# Designing a minibinder against a MOSC domain-containing protein

Target, a MOSC domain-containing protein: MRINEASPLAALMGRFPHAGRLELIALRPARGAPVVLVEQARLQPGKGLEGDRFAGREQSKRQVTLIQAEHLAVVAGLLQLPGLAPLGSTLFLEEMAARVRRNLVVSGINLLALKGRTFRLGEALLEYTGPCEPCSKMELALGPGGYNALRGHGGITARVLEGGAIVRGATLIPLP

Starting binder: GFSKKEYKKYADDFFDIIEMYDQEMDLPDEVDEELLKAMKEDYVYQMQSDIPYELFKDMYDEYKKQGGSAAFEKWLNQ

Here is the predicted structure of the unmutated complex.
């Protein structure tokens, strides 16, 4: 749903103080295979990320998934996960990204606030399609309480509208 | 049983359930009834769907018979 630009609420919802930054790109290359972190990738309409095992329908709302780096820290804190790298480190993000199986880790922007919008990520244009809530099996990946800790912090799903290259460090820019 | 018309009413929900779980955990080739119930229950809770379990289960059986999402979607639209 696109926001009505004439309303006072639309003005508030349109205020993003900073662009997002793409911190990690995670591919799921095959069923059961470990997540693979890459420096760059290409997004394609109907197919998501090249090299990812996504196999849904062309009109899928789940072509690619995004999660906030900040929310990975929240989840780790809620679960008091032992042995993690320092919060905010690249290694911490890599460890958490592998567990949650989202494709893209983004910092610096509220992904849920993209509801009703398209957004630019590198050369690609994406459409917000909904929250990426965990399924009950995420409990195995995160341990006891993990499913519940990830609720509301699981990121978003998106549809690729225009394909293109993305690279770590690319900006995420909301559009009207 | 259920008709193709009934399947088509819930096709978007069905494929979304499959995609959600496959994304989260890499669905096994054979999904038992316990997991099918969990998949439907998770989706109903999160997405406010009214898909009946027996219809979801029947669609899953046909989806497997047809050989996956592309084949099942093609079969539905014949």
């Amino acid at each position: 749903m696109r926001i009505n630009e004439a309303s006072p609420l639309a003005a508030l919802m349109g205020r993003f103080p900073h662009a997002g930054r793409l911190e990690l790109i995670a591919l799921r290359p095959a069923r059961g295979a470990p997540v693979v972190l890459v420096e760059q990738a290409r997004l394609q309409p109907g197919k998501g990320l090249e090299g990812d095992r996504f196999a849904g329908r062309e009109q899928s709302k789940r072509q690619v998934t995004l999660i906030q780096a900040e929310h990975l820290a929240v989840v780790a804190g809620l679960l008091q996960l032992p042995g993690l790298a320092p919060l905010g480190s690249t290694l911490f993000l890599e460890e958490m990204a592998a567990r949650v199986r989202r494709n893209l880790v983004v910092s610096g922007i509220n992904l849920l606030a993209l509801k009703g919008r398209t957004f630019r990520l590198g050369e690609a244009l994406l459409e917000y399609t909904g929250p990426c809530e965990p399924c009950s099996k995420m409990e195995l990946a995160l341990g006891p309480g993990g499913y519940n800790a990830l609720r509301g912090h699981g990121g978003i799903t998106a549809r690729v509208l225009e394909g293109g290259a993305i690279v770590r460090g690319a900006t995420l820019i909301p559009l009207p | 049983g259920f008709s193709k018309k009934e399947y088509k009413k819930y096709a978007d929900d069905f494929f979304d359930i499959i995609e959600m779980y496959d994304q989260e955990m890499d669905l096994p080739d054979e999904v038992d009834e316990e997991l099918l119930k969990a998949m439907k229950e998770d989706y109903v809770y999160q997405m406010q769907s009214d898909i009946p379990y027996e219809l979801f289960k029947d669609m899953y059986d046909e989806y497997k018979k047809q050989g996956g999402s592309a084949a099942f979607e093609k079969w539905l639209n014949q």

All structures and outcomes here come from computed predictions of the interface, not from measurements.

## Variant 1: F15->L

F15, in the binder's first helix, rests against target R57. The predicted consequence of F15->L is stronger binding.

Leucine still lies against R57. Binder S69 now meets target G56 and the backbone of binder D12 hydrogen-bonds to R57, although binder D16 loses its salt bridge to target R62. The smaller side chain may let this target loop settle closer. L15 is carried forward.

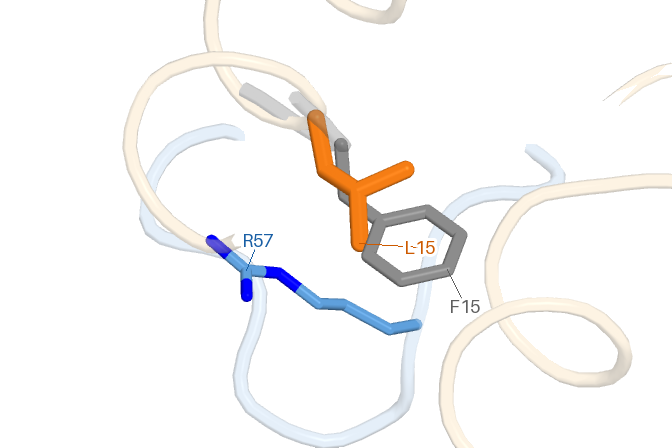
F15->L beside target R57, with the old side chain gray, the new one orange and target residues blue. Here and below, any dashes link polar atoms that lie close in one sampled model; some don't hold up in repeat predictions, and the text doesn't count them.

## Variant 2: D26->Q

Binder loop residue D26 forms salt bridges with target R53 and R101, touches R31 and hydrogen-bonds to the G32 backbone. Given D26->Q, the model expects greatly diminished binding.

Glutamine keeps the R31 and G32 contacts but loses the salt bridges, and the backbones of binder Q23 and E24 release R101. A negative charge probably anchors the loop among these arginines.

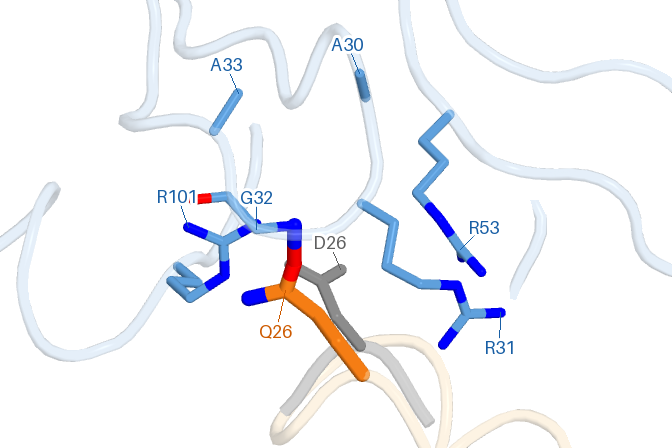
D26->Q among target R31, G32, R53 and R101.

## Variant 3: Y21->K

Binder Y21, in helix 1, lies against target C135 and hydrogen-bonds to S136. Carrying Y21->K, the binder forms a predicted interaction far weaker than that of the best design so far.

Lysine makes the same contacts, and binder D42 even gains a hydrogen bond to S136, so the contacts do not explain the drop. A flexible, positive side chain may be a poor substitute for a ring near target K137.

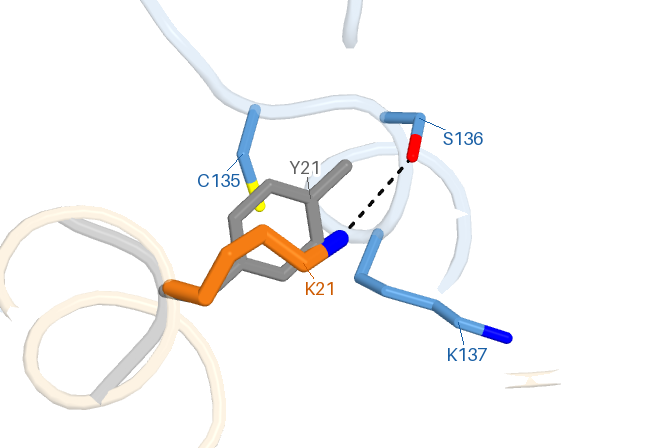
Y21->K beside target C135, S136 and K137.

## Variant 4: Y21->H + E24->K + D42->E

Binder Y21 contacts target C135 and S136. Binder E24, also in helix 1, pairs with target R102 and nestles against P134, C135 and M138, while binder D42, in helix 2, grazes the target around S136. The computed consequence of Y21->H + E24->K + D42->E is much weaker binding.

The model cannot place this variant reliably. Reversing the charge opposite R102 is a plausible cause, but the three effects cannot be separated.

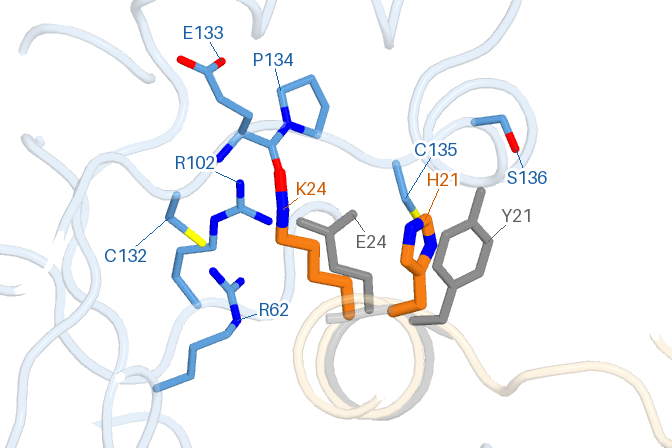
E24->K and Y21->H with target R102, P134, C135 and S136.

## Variant 5: D12->E + D26->F + L27->D

Binder D12, in helix 1, pairs with target R57. In the binder's loop, D26 bridges target R53 and R101, and the L27 backbone hydrogen-bonds to target R31. Given D12->E + D26->F + L27->D, expected binding falls sharply.

E12 retains the salt bridge, and F26 and D27 both contact R31, but the bridges to R53 and R101 vanish. That loss echoes variant 2, though the other replacements may contribute.

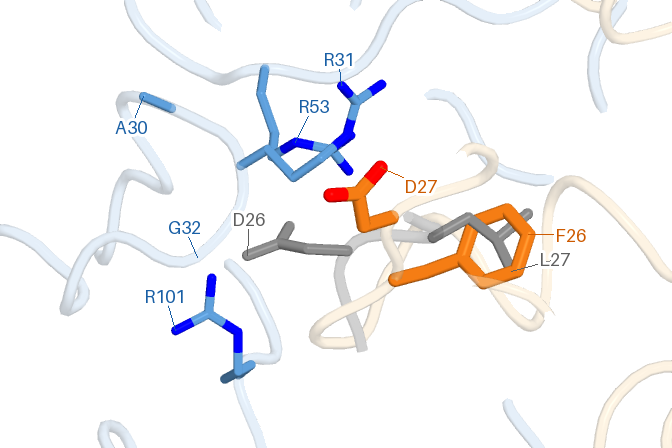
D26->F and L27->D near target R31, R53 and R101.

## Variant 6: Q46->M

Binder Q46, in helix 2, only brushes target E133 and P134. With Q46->M, the modelled interaction is much weaker than that of the best design so far.

No dependable arrangement of the complex emerges. This edge of the interface may prefer a polar amide, but such light contacts leave the size of the loss unexplained.

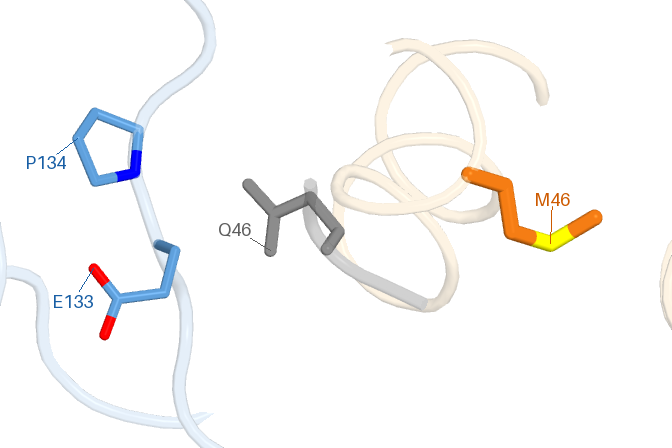
Q46->M, overlaid on the earlier design's pose, near target E133 and P134.

## Variant 7: L35->E

Binder L35, in helix 2, just reaches target K137. The predicted consequence of L35->E is severely weakened binding.

Although glutamate could in principle pair with lysine, the model finds no convincing placement for the binder. Perhaps this position is partly buried, making it costly to strip water from a carboxylate.

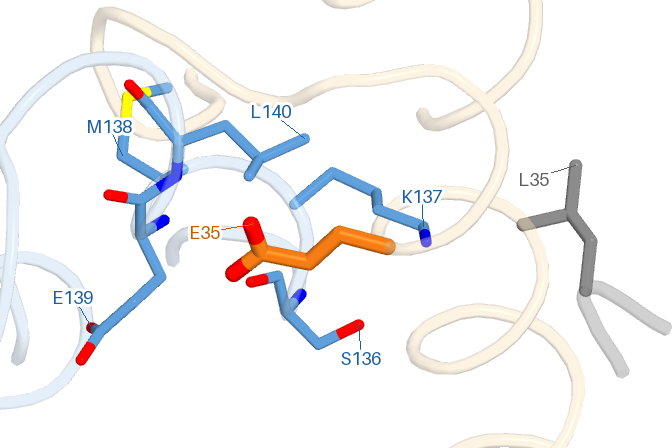
L35->E, overlaid on the earlier design's pose, beside target S136 through L140.

## Variant 8: D12->E

Binder D12 holds target R57 through a salt bridge and a hydrogen bond from its own backbone. Given D12->E, the model expects essentially unaltered binding.

Glutamate only skims target R57 and K61, suggesting that close pairing here matters little and that this replacement did not drive the drop in variant 5. The design keeps D12.

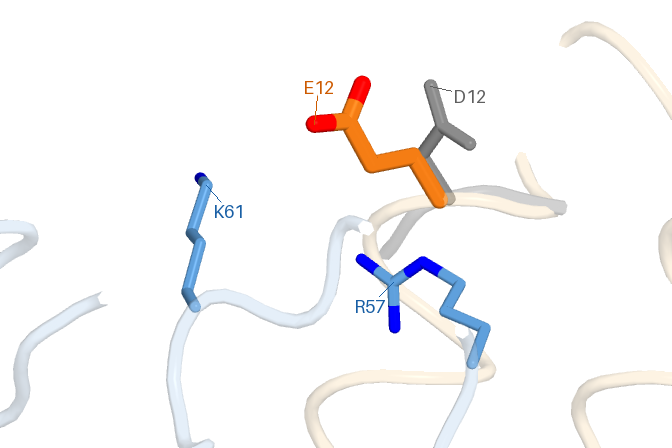
D12->E near target R57 and K61.

## Variant 9: A70->D

Binder A70, in helix 4, lightly touches target R57. Carrying A70->D, the binder is predicted to hold the target more weakly than the best design so far does.

Aspartate makes only glancing contact with target G56, R57 and E58. With no salt bridge to offset it, repulsion from E58 may account for the loss.

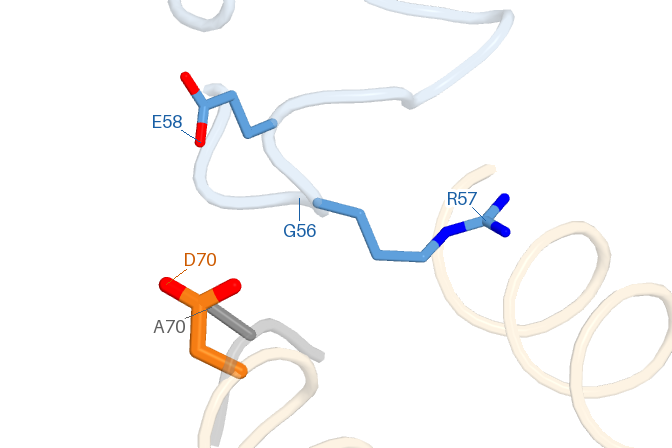
A70->D beside target G56, R57 and E58.

## Variant 10: L27->D

Binder loop residue L27 hydrogen-bonds through its backbone to target R31. The modelled consequence of L27->D is a large loss of binding strength.

Aspartate loses that bond and scarcely reaches R31. The backbones of binder Q23 and E24 let go of target R101, while those of Q23 and M25 engage target R53. Leucine may therefore help position the end of helix 1, something a nearby opposite charge cannot make up for.

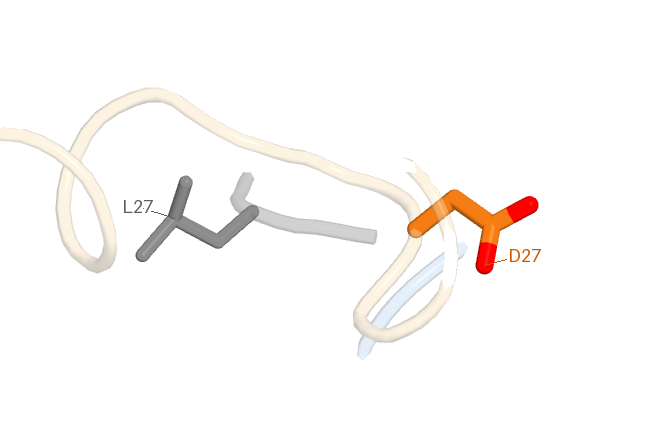
L27->D with the old binder overlaid on the new pose and no target residue near enough to draw.

## Variant 11: D12->E + M20->F + Y21->F

Along binder helix 1, D12 pairs with target R57, M20 touches target R62 and C135, and Y21 contacts target C135 and S136. Given D12->E + M20->F + Y21->F, the model expects far poorer binding.

E12 keeps its salt bridge and F20 additionally reaches target E133 and P134, but F21 has no hydroxyl for S136, and binder Q23 and E24 again release target R101. Since D12->E alone changes little, the likely cause is bulk at position 20, the missing hydroxyl, or both.

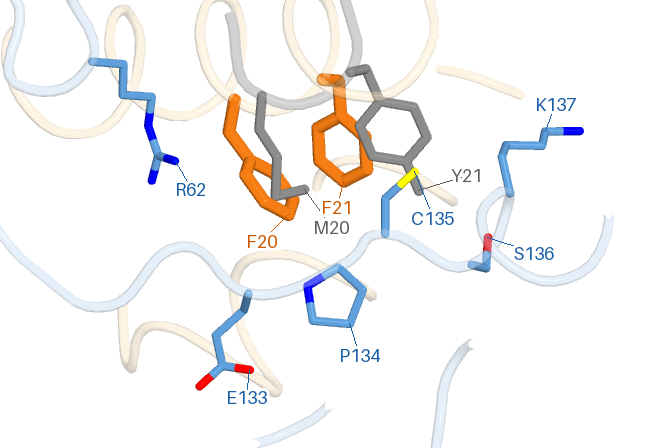
M20->F and Y21->F against target R62 and E133 through K137.

## Variant 12: E24->Q

Binder E24 forms a salt bridge with target R102, hydrogen-bonds to R101 and C135, and touches P134 and M138. With E24->Q, the computed interaction roughly matches that of the best design so far.

Glutamine gives up the salt bridge, keeps the other contacts and adds a hydrogen bond to the target's E133 backbone. Shape and hydrogen bonding apparently compensate for the charge. The design retains E24.

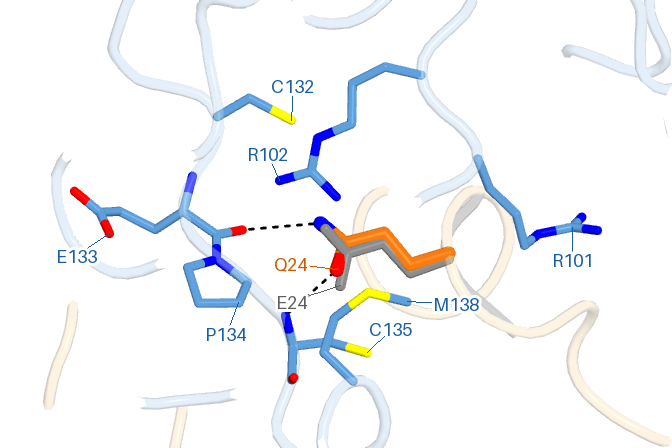
E24->Q among target R101, R102, E133, C135 and M138.

## Variant 13: L35->Y

Binder L35 makes only marginal contact with target K137. The predicted consequence of L35->Y is strengthened binding.

Tyrosine lies against K137, binder M25 and D42 settle onto target C135, and binder E19 gains a salt bridge to target R57. The longer aromatic side chain probably covers the hydrocarbon stem of K137, a role that the glutamate of variant 7 would fill poorly. Y35 is carried forward with L15.

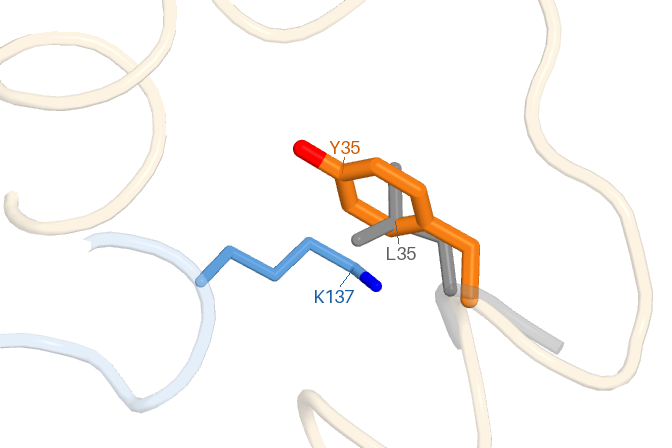
L35->Y beside target K137.

## Variant 14: D22->Q + Q23->D + E73->Y

In binder helix 1, D22 pairs with target R53, and Q23 contacts target R28 and R101. Binder E73, in helix 4, pairs with target R57. Given D22->Q + Q23->D + E73->Y, the model expects diminished binding.

D23 forms salt bridges with target R28 and R62, and Y73 hydrogen-bonds to target Q59, but positions 22 and 73 lose their salt bridges. The gains apparently fall short of the costs, though no single replacement can be blamed.

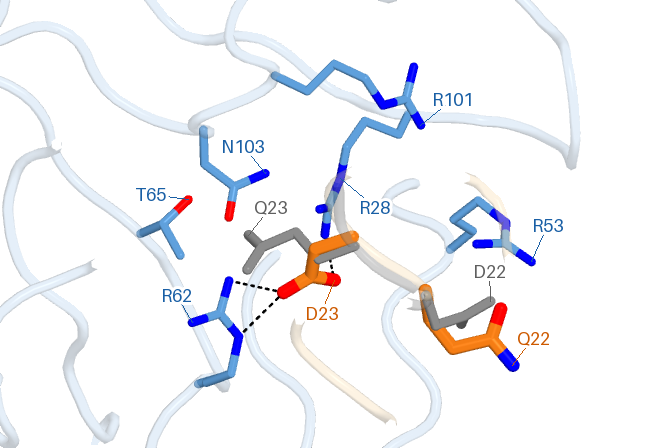
Q23->D and D22->Q among target R28, R53, R62 and R101.

## Variant 15: K40->Y + M47->F + E73->W

Binder K40 and M47, in helix 2, have no persistent contact with the target, while binder E73 rests against target R57 and pairs with its charge. Carrying K40->Y + M47->F + E73->W, the binder forms a predicted interaction stronger than that of the best design so far.

Y40 and F47 also lack lasting contacts. W73 lies against R57 without a salt bridge, and binder D16 switches its charge pairing from target R57 and K61 to R62. Tryptophan's broad ring may suit arginine, or the helix 2 replacements may steady the fold; this variant cannot distinguish them. All three are kept.

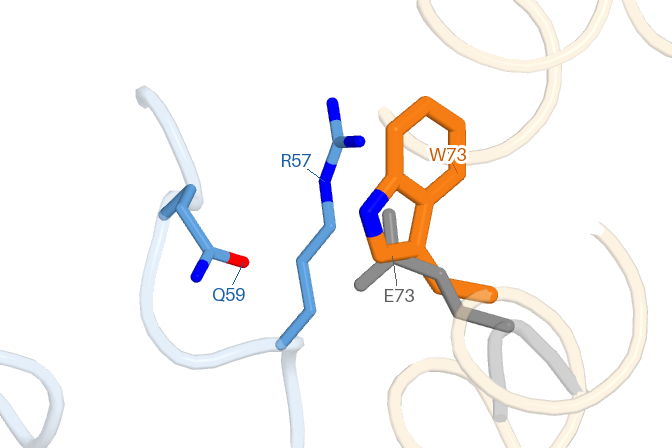
E73->W beside target R57 and Q59.

## The resulting design

Variant 15 is the best overall, combining F15->L + L35->Y + K40->Y + M47->F + E73->W. Its interface is modelled with confidence, and its predicted binding is far stronger than at the start.

Final binder: GFSKKEYKKYADDFLDIIEMYDQEMDLPDEVDEEYLKAMYEDYVYQFQSDIPYELFKDMYDEYKKQGGSAAFWKWLNQ

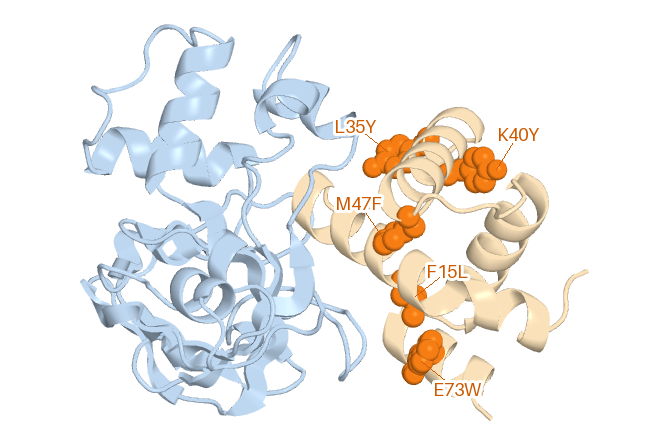
The final complex, with the target pale blue, the binder pale orange and side chains that differ from the start as orange spheres.

## What this target wants from a binder

The predictions favor an acidic first helix and loop facing the target's arginines. Binder D26, between target R53 and R101, is the clearest case, supported by binder D16 and D22. Binder position 12 accepts either acid, and position 24 accepts glutamate or glutamine. Hydrogen bonds from the binder's Q23 and E24 backbones to R101 appear worth preserving, as does binder L27 nearby.

Around these charges, the predictions favor nonpolar and aromatic packing: binder L15 against target R57, and binder M20, Y21 and Y35 along target C135 through K137. Binder W73, Y40 and F47 are supported only as a group.

The predictions disfavor removing the binder's charge at position 26, or introducing lysine at 21, methionine at 46, or an acid at 27, 35 or 70. A positive target residue nearby is not, by itself, sufficient reason to add a negative charge.